Substitutions in a nanobody against a mycobacterial DUF402 protein

The target was a DUF402 domain-containing protein from Mycobacterium paragordonae.

Target sequence: MRAVDEYVVHPWGLYLARPTPGREQFHYLESWLLPSLGLRATVFHFNPGHERNHDFYLDIGEYTSGRTVWRSEDHYLDIEVRTGGGADLADVDELLDAVHQGLLSQDVAELAIRRAVTAIDGLARNGYDLAAWLTGKGMTLGWHASGAKTIPSQ

Starting nanobody, numbered sequentially along the chain: QVQLQESGGGLVQAGGSLRLSCAASGTISSNNVRGWYRQAPGKERELVASISSSGRTLYADSVKGRFTISRDNAKNTVYLQMNSLKPEDTAVYYCAVLFENDDDPNEILLYWGQGTQVTVSS

Here is the predicted structure of the unmutated complex.
Amino acid sequence: MRAVDEYVVHPWGLYLARPTPGREQFHYLESWLLPSLGLRATVFHFNPGHERNHDFYLDIGEYTSGRTVWRSEDHYLDIEVRTGGGADLADVDELLDAVHQGLLSQDVAELAIRRAVTAIDGLARNGYDLAAWLTGKGMTLGWHASGAKTIPSQ
Amino acid sequence: QVQLQESGGGLVQAGGSLRLSCAASGTISSNNVRGWYRQAPGKERELVASISSSGRTLYADSVKGRFTISRDNAKNTVYLQMNSLKPEDTAVYYCAVLFENDDDPNEILLYWGQGTQVTVSS
């Protein structure tokens, strides 16, 4: 078992932060699991040369809260959020391929799409500001890690 | 198995102080405890204070300036110093540890202690 570096537990959500040893693209991550929305919202701390043009990465899935166990199931769709700029839905082809291969039921795929649409609508109504949208739903997200981006190589 | 044991609770008059300690046992007993939570009767369990591996602290607004979380890595113990106690602080206090399950990457495991009762009389 791998201990997380920081965490906060609420009835509505779970925050975790940890290093990501062995990952080429980033060295640290922070995530909120949000069961009622079917979302995992992540801030990646990218390695030099791997920076992405998004503030938040939203994974659509089934996230289940519990007193002793929290579970996640990735349902393929993800959304890249640029605060004040937009939200880009990705991996629709991967979702459709998974249904075709029998890896995901049609009912679950339908739910994933509905959750993605709900998230994009909520973001759009709030100027693509994730914090504004979720605070309005009573889910105020704090981001607590002090992981610094590495200095660009010369 | 993982077991967390809180201690230091009790009955105290308003304005008094208590110091809670959290001990962990087993392989998980190494310095992984990061937070104190409390639950009053009929209410949800809520964060009181947390401390990161780097020593950064967070406090619930209701306890800021009165409570101090600290960690002694040499003793593998996490403390909650509770000063200027109020009747509203009456609750069962829990410490917690959180792990990712290497055998099932879809599981996040949360272990709670049995709790220690804090009762603040007016």
């Amino acid at each position: 078992m791998r201990a997380v570096d920081e965490y906060v537990v609420h009835p509505w959500g779970l925050y975790l932060a940890r290093p990501t040893p062995g990952r080429e693209q980033f060295h640290y991550l922070e995530s909120w699991l949000l069961p009622s929305l079917g979302l995992r919202a992540t801030v990646f701390h990218f390695n030099p040369g791997h920076e992405r043009n998004h503030d938040f990465y939203l994974d659509i899935g089934e996230y289940t809260s519990g007193r002793t166990v929290w579970r996640s199931e990735d349902h393929y769709l993800d959304i890249e959020v640029r605060t004040g700029g937009g939200a880009d839905l990705a991996d629709v082809d991967e979702l459709l391929d998974a249904v075709h291969q029998g890896l995901l039921s049609q009912d679950v795929a339908e739910l994933a799409i509905r959750r993605a649409v709900t998230a994009i609508d909520g973001l759009a109504r709030n100027g693509y500001d994730l914090a504004a949208w979720l605070t309005g739903k009573g889910m105020t997200l704090g981001w607590h890690a002090s992981g610094a981006k590495t200095i660009p190589s010369q | 198995q993982v077991q967390l044991q809180e201690s230091g609770g009790g009955l105290v008059q308003a304005g008094g102080s208590l110091r809670l300690s959290c001990a962990a046992s087993g392989t998980i007993s190494s310095n992984n405890v990061r937070g104190w939570y409390r639950q009053a009767p009929g209410k949800e369990r809520e964060l009181v204070a947390s401390i990161s591996s780097s020593g950064r602290t967070l406090y619930a607004d209701s306890v800021k300036g009165r409570f101090t979380i600290s960690r002694d890595n040499a003793k593998n113990t996490v403390y909650l110093q509770m000063n200027s106690l109020k009747p509203e602080d009456t609750a069962v206090y829990y410490c917690a540890v959180l792990f990712e399950n290497d055998d099932d990457p879809n599981e996040i495991l949360l272990y709670w202690g049995q709790g220690t009762q804090v009762t603040v009389s007016s």

All structures and effects described here were computed, and none was measured by experiment.

In our computational screen, R34I/L58N/F99P was predicted to weaken binding greatly. In the starting nanobody, R34 of CDR1 hydrogen-bonded with target D5 and Y7, L58 of CDR2 rested against target H144, and F99 of CDR3 covered target M1 and A3. The mutant could not be placed reliably on the target, so its contacts were unknown and no single substitution could be blamed. The starting design remained the incumbent, the best design so far.

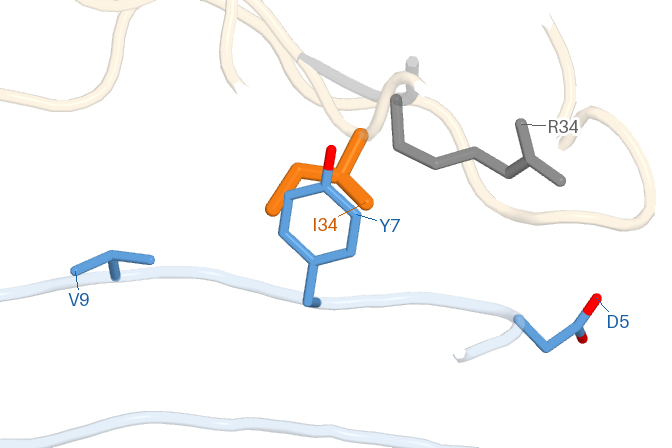
R34I near target D5, Y7 and V9, with the mutant laid onto the earlier pose, the old side chain gray, the new one orange and target residues blue. Only one of the repeated predictions is pictured each time, with dashes for its possible hydrogen bonds; the description keeps to bonds found in a majority of the models.

Relative to the incumbent, R34N/L58W/L98P was predicted to strongly disfavor complex formation. Besides changing positions 34 and 58, it removed a CDR3 leucine that lay against target V4, Y7 and L14. Proline restricts the backbone and lacks an amide hydrogen, so it may have distorted the loop, but again there was no trustworthy pose to inspect.

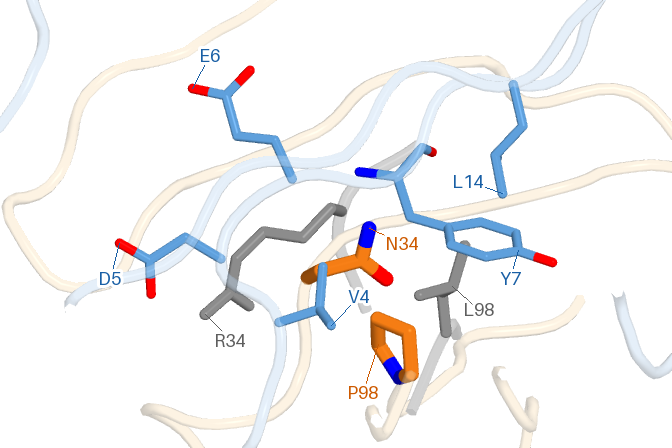
L98P and R34N with target V4, D5, E6, Y7 and L14.

In the model, L58H/D104G made the binder much less sticky toward the target. The more polar H58 only grazed target E6 and H144, while glycine in CDR3 gave up the salt bridge from D104 to target R71. The unchanged R34 also lost its hold on target D5 and Y7. Either substitution could have been responsible.

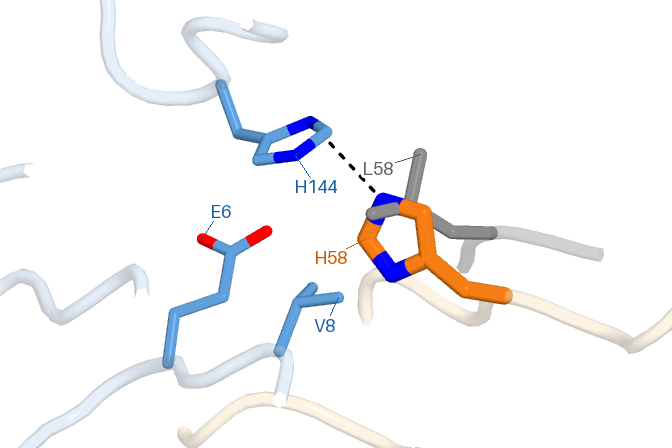
L58H with target E6, V8 and H144.

The screen predicted that R34I/L98M/I108W would strengthen binding. I34 gave up the arginine's hydrogen bonds and merely brushed target Y7, while M98 kept the leucine's partners, target V4, Y7 and L14. In CDR3, I108 had touched target L14 and L16; the larger W108 spread across target L16, L33, W70 and S72 and retained the backbone pairing with W70. Wider hydrophobic coverage might have helped, but the three effects were not separated. This mutant became the incumbent.

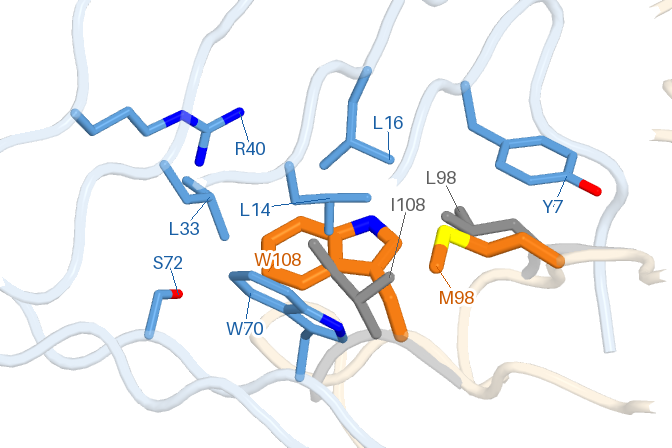
I108W and L98M with target Y7, L14, L16, L33, W70 and S72.

Compared with this incumbent, D102E seemed in the calculations to leave complex formation unaffected. D102 of CDR3 had a hydrogen bond to the backbone of target M1 and a salt bridge with target R2. The longer glutamate lay against both residues without either bond, suggesting that those bonds at the chain's end contributed little. It was not retained.

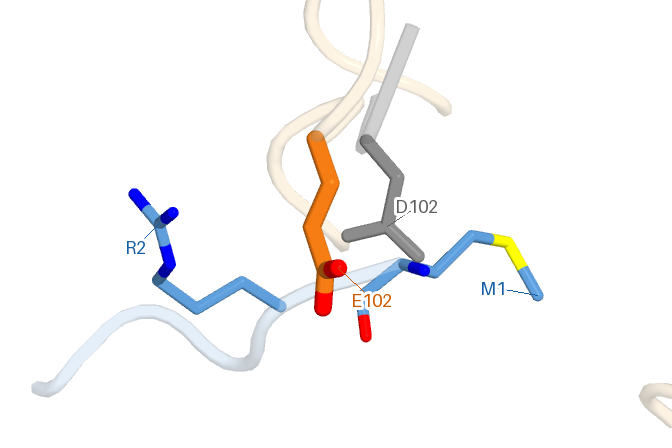
D102E with target M1 and R2.

R56K/E100Q left the modelled binder about as sticky as before. In CDR2, lysine preserved the salt bridge from position 56 to target E6 and added a hydrogen bond to the backbone of target H144. In CDR3, neutral Q100 lost the salt bridges to target R2 and R18 but kept its backbone pairing with R2. Either the changes were both minor or they offset each other, and the incumbent stood.

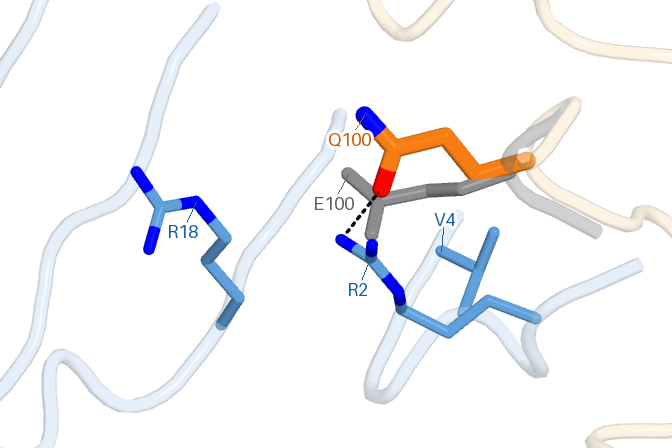
E100Q with target R2, V4 and R18.

In the screen, L58N/F99L/Y111H was predicted to weaken binding sharply. N58 exchanged the contact with target H144 for a hydrogen bond to target E6. In CDR3, L99 reached target M1 but no longer R2, and H111 lost the tyrosine's contact with M1. The new hydrogen bond apparently did not make up for the lost packing.

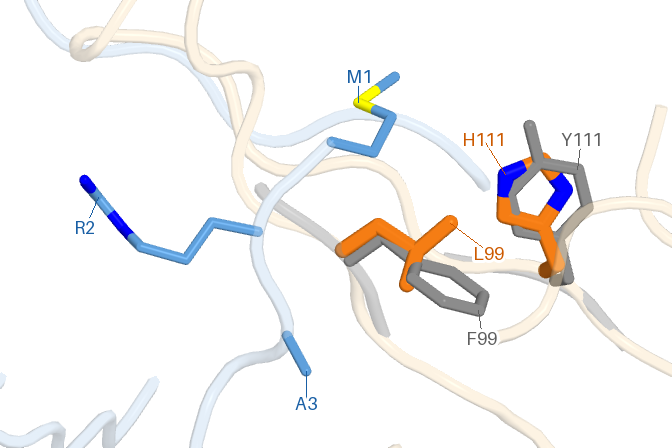
F99L and Y111H with target M1, R2 and A3.

Against the incumbent, W108I/L110V was computed to favor complex formation. The restored I108 left target L16, L33 and S72 and settled against target Y7 and L14. The shorter V110 kept its contact with target V9 but no longer packed against target T68. Both retained their backbone bonds, to target W70 and T68 respectively. Isoleucine and valine branch at the beta carbon and favor extended backbones, which may have suited this pairing along a target strand's edge. Broad coverage by tryptophan was evidently dispensable. The mutant became the incumbent, with M98 now against target Y7 and V9, and R56 paired with target D5.

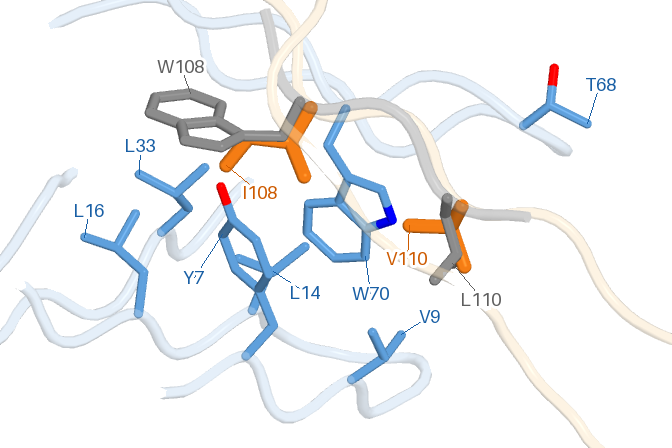
W108I and L110V with target Y7, V9, L14, L16, L33, T68 and W70.

V33F/E100H rendered the binder far less sticky in the model. V33 of CDR1 had fitted against target E6 and Y7, whereas the bulkier phenylalanine found no lasting contact. H100 traded the salt bridge with target R2 for a hydrogen bond to target Y7, and binder R56 lost its bridge to target D5. Since an earlier mutant had tolerated a neutral residue at 100, poor fit at 33 was a plausible cause, though unproven.

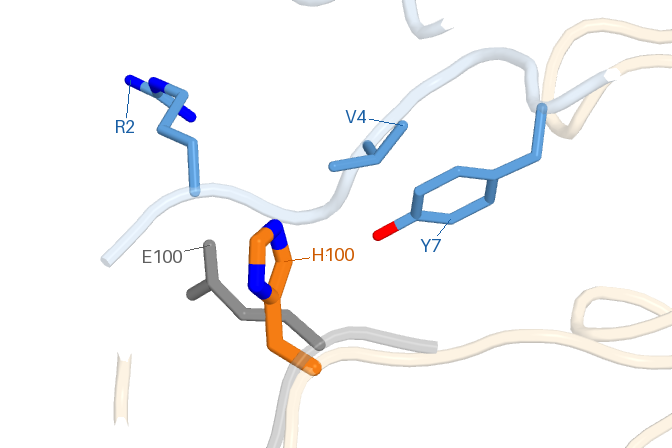
E100H with target R2, V4 and Y7.

Our screen predicted that I108M alone would weaken binding greatly. Methionine touched the same target residues, Y7 and L14, and kept the backbone pairing with target W70, so the contacts did not explain the loss. A flexible, unbranched chain may have supported this stretch of CDR3 less well, although branching could not be a strict requirement, because tryptophan had served in an earlier incumbent.

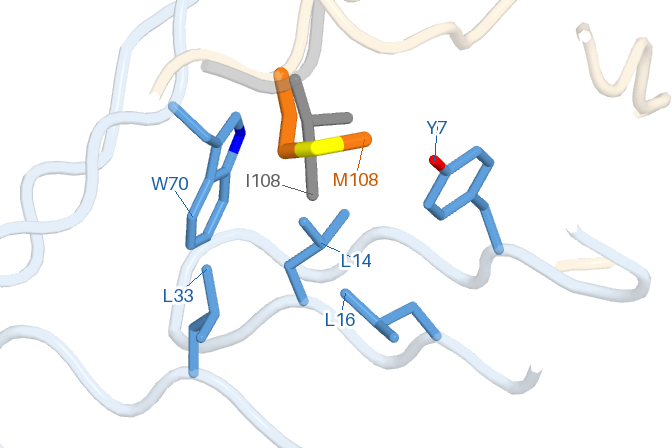
I108M with target Y7, L14, L16, L33 and W70.

Relative to the incumbent, L58N/M98L was predicted to disfavor complex formation markedly. L58 had lain against target E6 and H144, while N58 held no stable contact. L98 touched target V4, Y7 and L14 in place of methionine's Y7 and V9. The nanobody shifted on the target, and its N31, V33 and S52 lost their contacts with target A3, E6 and D5, respectively.

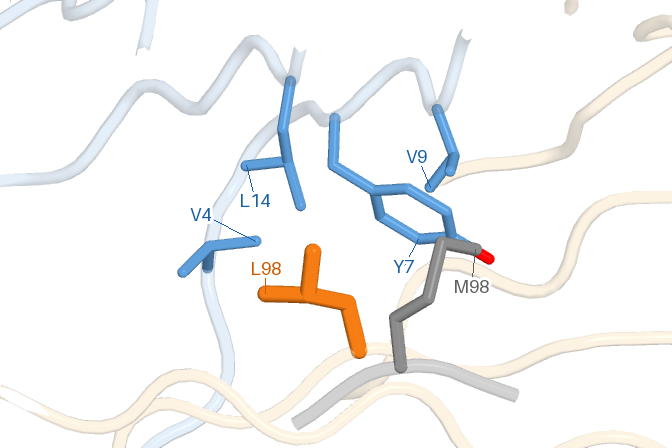
M98L, from the double mutant, with target V4, Y7, V9 and L14.

On its own, M98L made the modelled binder less sticky. Leucine again lost target V9 in favor of V4 and L14, and the pose again moved. Methionine's longer, pliable chain probably fitted better between target Y7 and V9 in this background. The penalty was smaller than for L58N/M98L, which implied that asparagine at 58 carried a cost of its own.

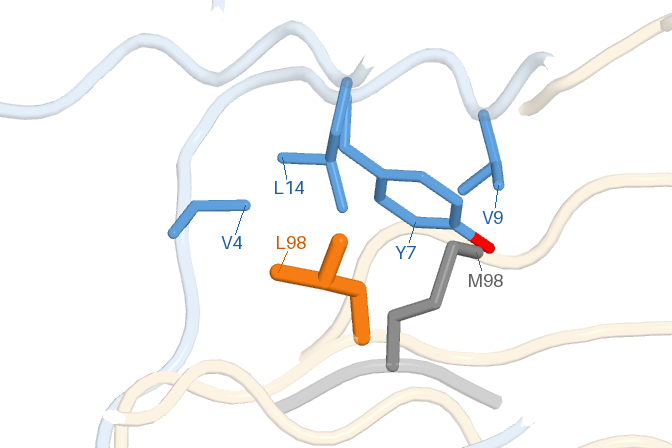
M98L alone with target V4, Y7, V9 and L14.

In our computational screen, S52W/R56K was predicted to weaken binding substantially. The small S52 of CDR2 had sat against target D5, whereas tryptophan lay against target E6 and H144. K56 lost the salt bridge with D5 and only skimmed target H144 and A145. The pose shifted, and binder L58 and M98 came away from target E6 and V9. The large ring may have displaced its neighbors, though the lysine could also have contributed.

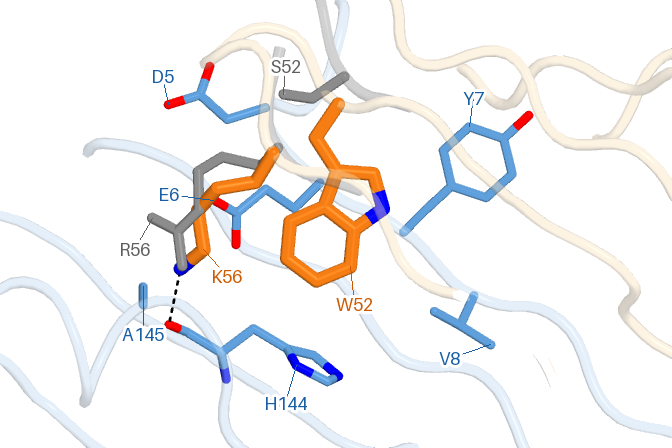
S52W and R56K with target D5, E6, Y7, V8, H144 and A145, the old binder laid onto the new pose.

Measured against the incumbent by computation, L58V/F99M/I108P strongly disfavored complex formation. The shorter V58 kept target E6 but no longer reached target H144, and M99 was as marginal near target Y7 as phenylalanine had been. P108 still met target Y7, L14 and W70, but binder N106 lost its backbone pairing with target S72. Proline may have strained this stretch, and the shorter reach at 58 may have added to the loss.

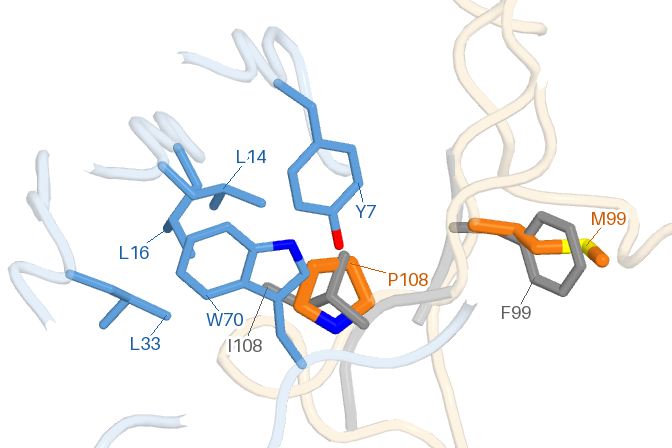
I108P and F99M with target Y7, L14, L16, L33 and W70.

In the model, S52W/L58A left the binder much less sticky. This time W52 lay against target D5 and E6 and hydrogen-bonded to the D5 backbone. Alanine, however, lost both of leucine's partners, target E6 and H144, and binder V110 came away from target V9. Whatever the tryptophan added was apparently too little to offset these losses.

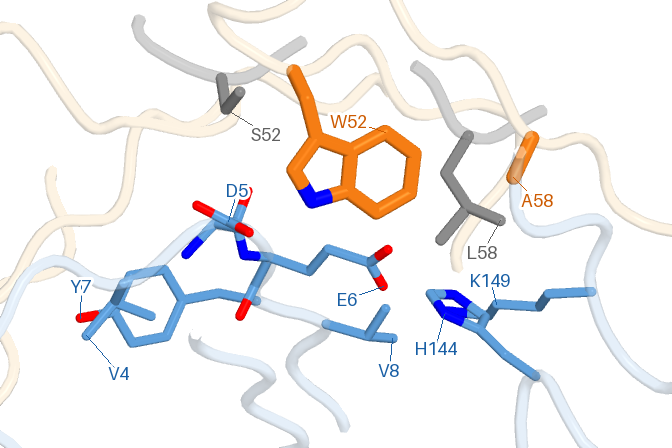
S52W and L58A with target D5, E6, Y7, H144 and K149.

The screen predicted weaker binding for S54R/R56K/F99I. In CDR2, R54 reached target A3, where serine had only brushed target D5, and I99 remained peripheral near target Y7. K56 stayed against D5 but lost the salt bridge. Lysine had been tolerated when the partner was target E6, so arginine's longer, forked side chain may have mattered more for reaching D5.

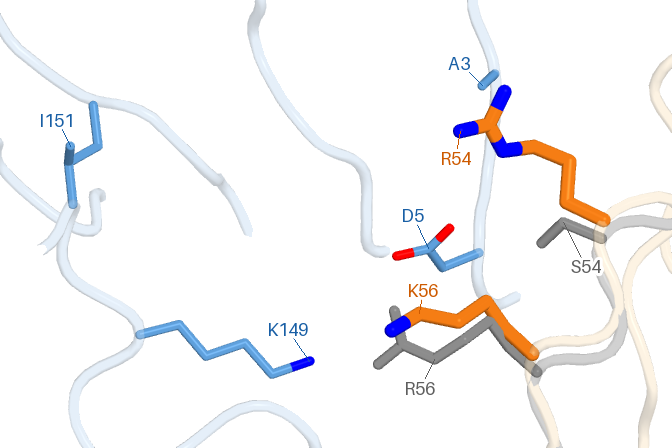
R56K and S54R with target A3, D5, K149 and I151.

Relative to the incumbent, I34R was predicted to favor complex formation. Neither isoleucine nor the restored arginine made a persistent contact with the target in this pose, so the contacts offered no explanation. An indirect effect on the nanobody's own loops was possible. The result suggested that R34I had been a passenger in the earlier triple mutant's gain. This mutant became the incumbent.

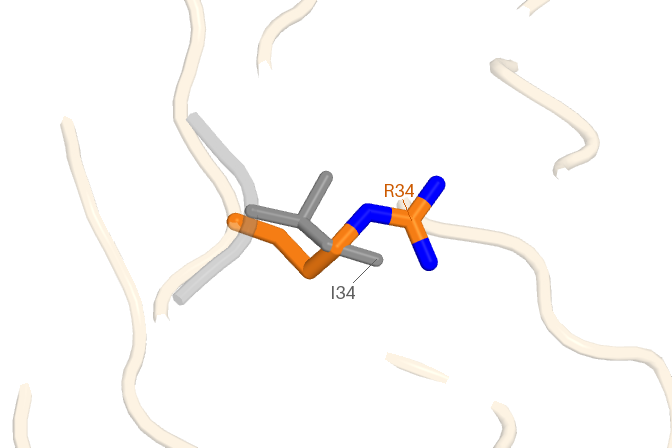
I34R, with no target residue close enough to be drawn.

N32L/L109S made the binder far less sticky in the prediction. Position 32 of CDR1 was marginal with either side chain. In CDR3, L109 had packed against target V69, which the small, polar serine scarcely reached, and binder M98 and I108 lost target V9 and Y7. Loss of hydrophobic support was the likelier cause, although it was not tested alone. The incumbent was kept.

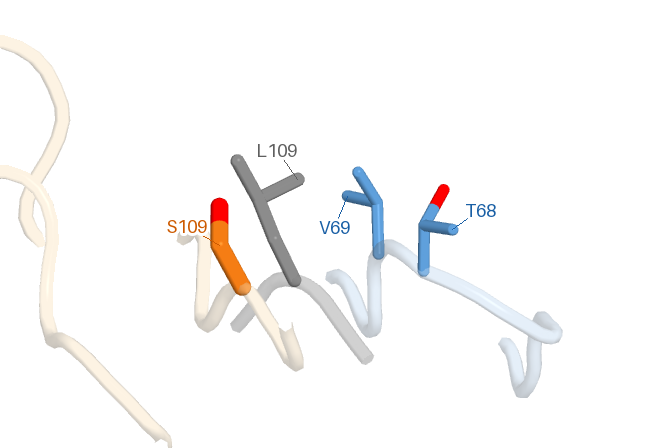
L109S with target T68 and V69.

The best design overall was therefore the one obtained with I34R. Positions 34 and 108 had returned to their original residues, so it differed from the start only by L98M/L110V, yet it was predicted to bind far better, with a confidently modelled interface.

Final nanobody: QVQLQESGGGLVQAGGSLRLSCAASGTISSNNVRGWYRQAPGKERELVASISSSGRTLYADSVKGRFTISRDNAKNTVYLQMNSLKPEDTAVYYCAVMFENDDDPNEILVYWGQGTQVTVSS

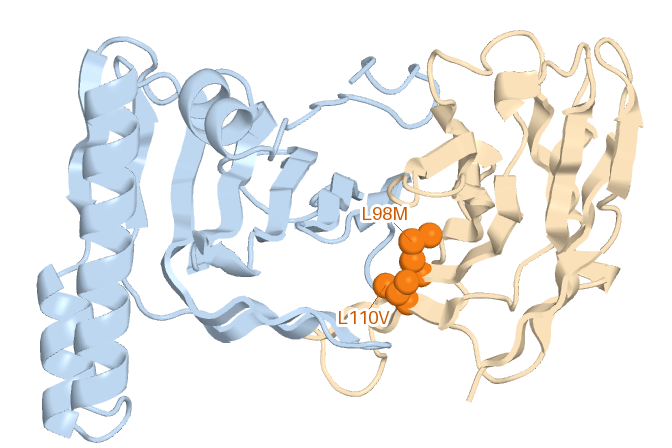
The final complex, with the target pale blue, the binder pale orange and side chains that differ from the start as orange spheres.

For this target, the predictions favored a CDR3 that paired through its backbone at 106, 108 and 110 with target S72, W70 and T68. Hydrophobic side chains accompanied that pairing: isoleucine at 108 against target Y7 and L14, leucine at 109 against target V69, valine at 110 against target V9, and methionine at 98 against Y7 and V9. Framework Y37, L47 and W112 also covered target V8 and V9. The direct evidence was clearest for I108 over methionine and M98 over leucine.

Around this core, the favored designs kept compact V33 and S52 beside the target strand from D5 to Y7, and leucine at 58 near target E6. Their charges complemented the target, with R56 facing D5, E100 facing R2, and D104 and E107 facing R71, although the charge at 100 appeared negotiable. Arginine was preferred to isoleucine at 34 despite making no lasting contact. The predictions argued against replacing L58, adding bulk at 33 or 52, introducing proline into CDR3 and placing a small polar residue at 109, with the caution that these changes were tested only alongside others.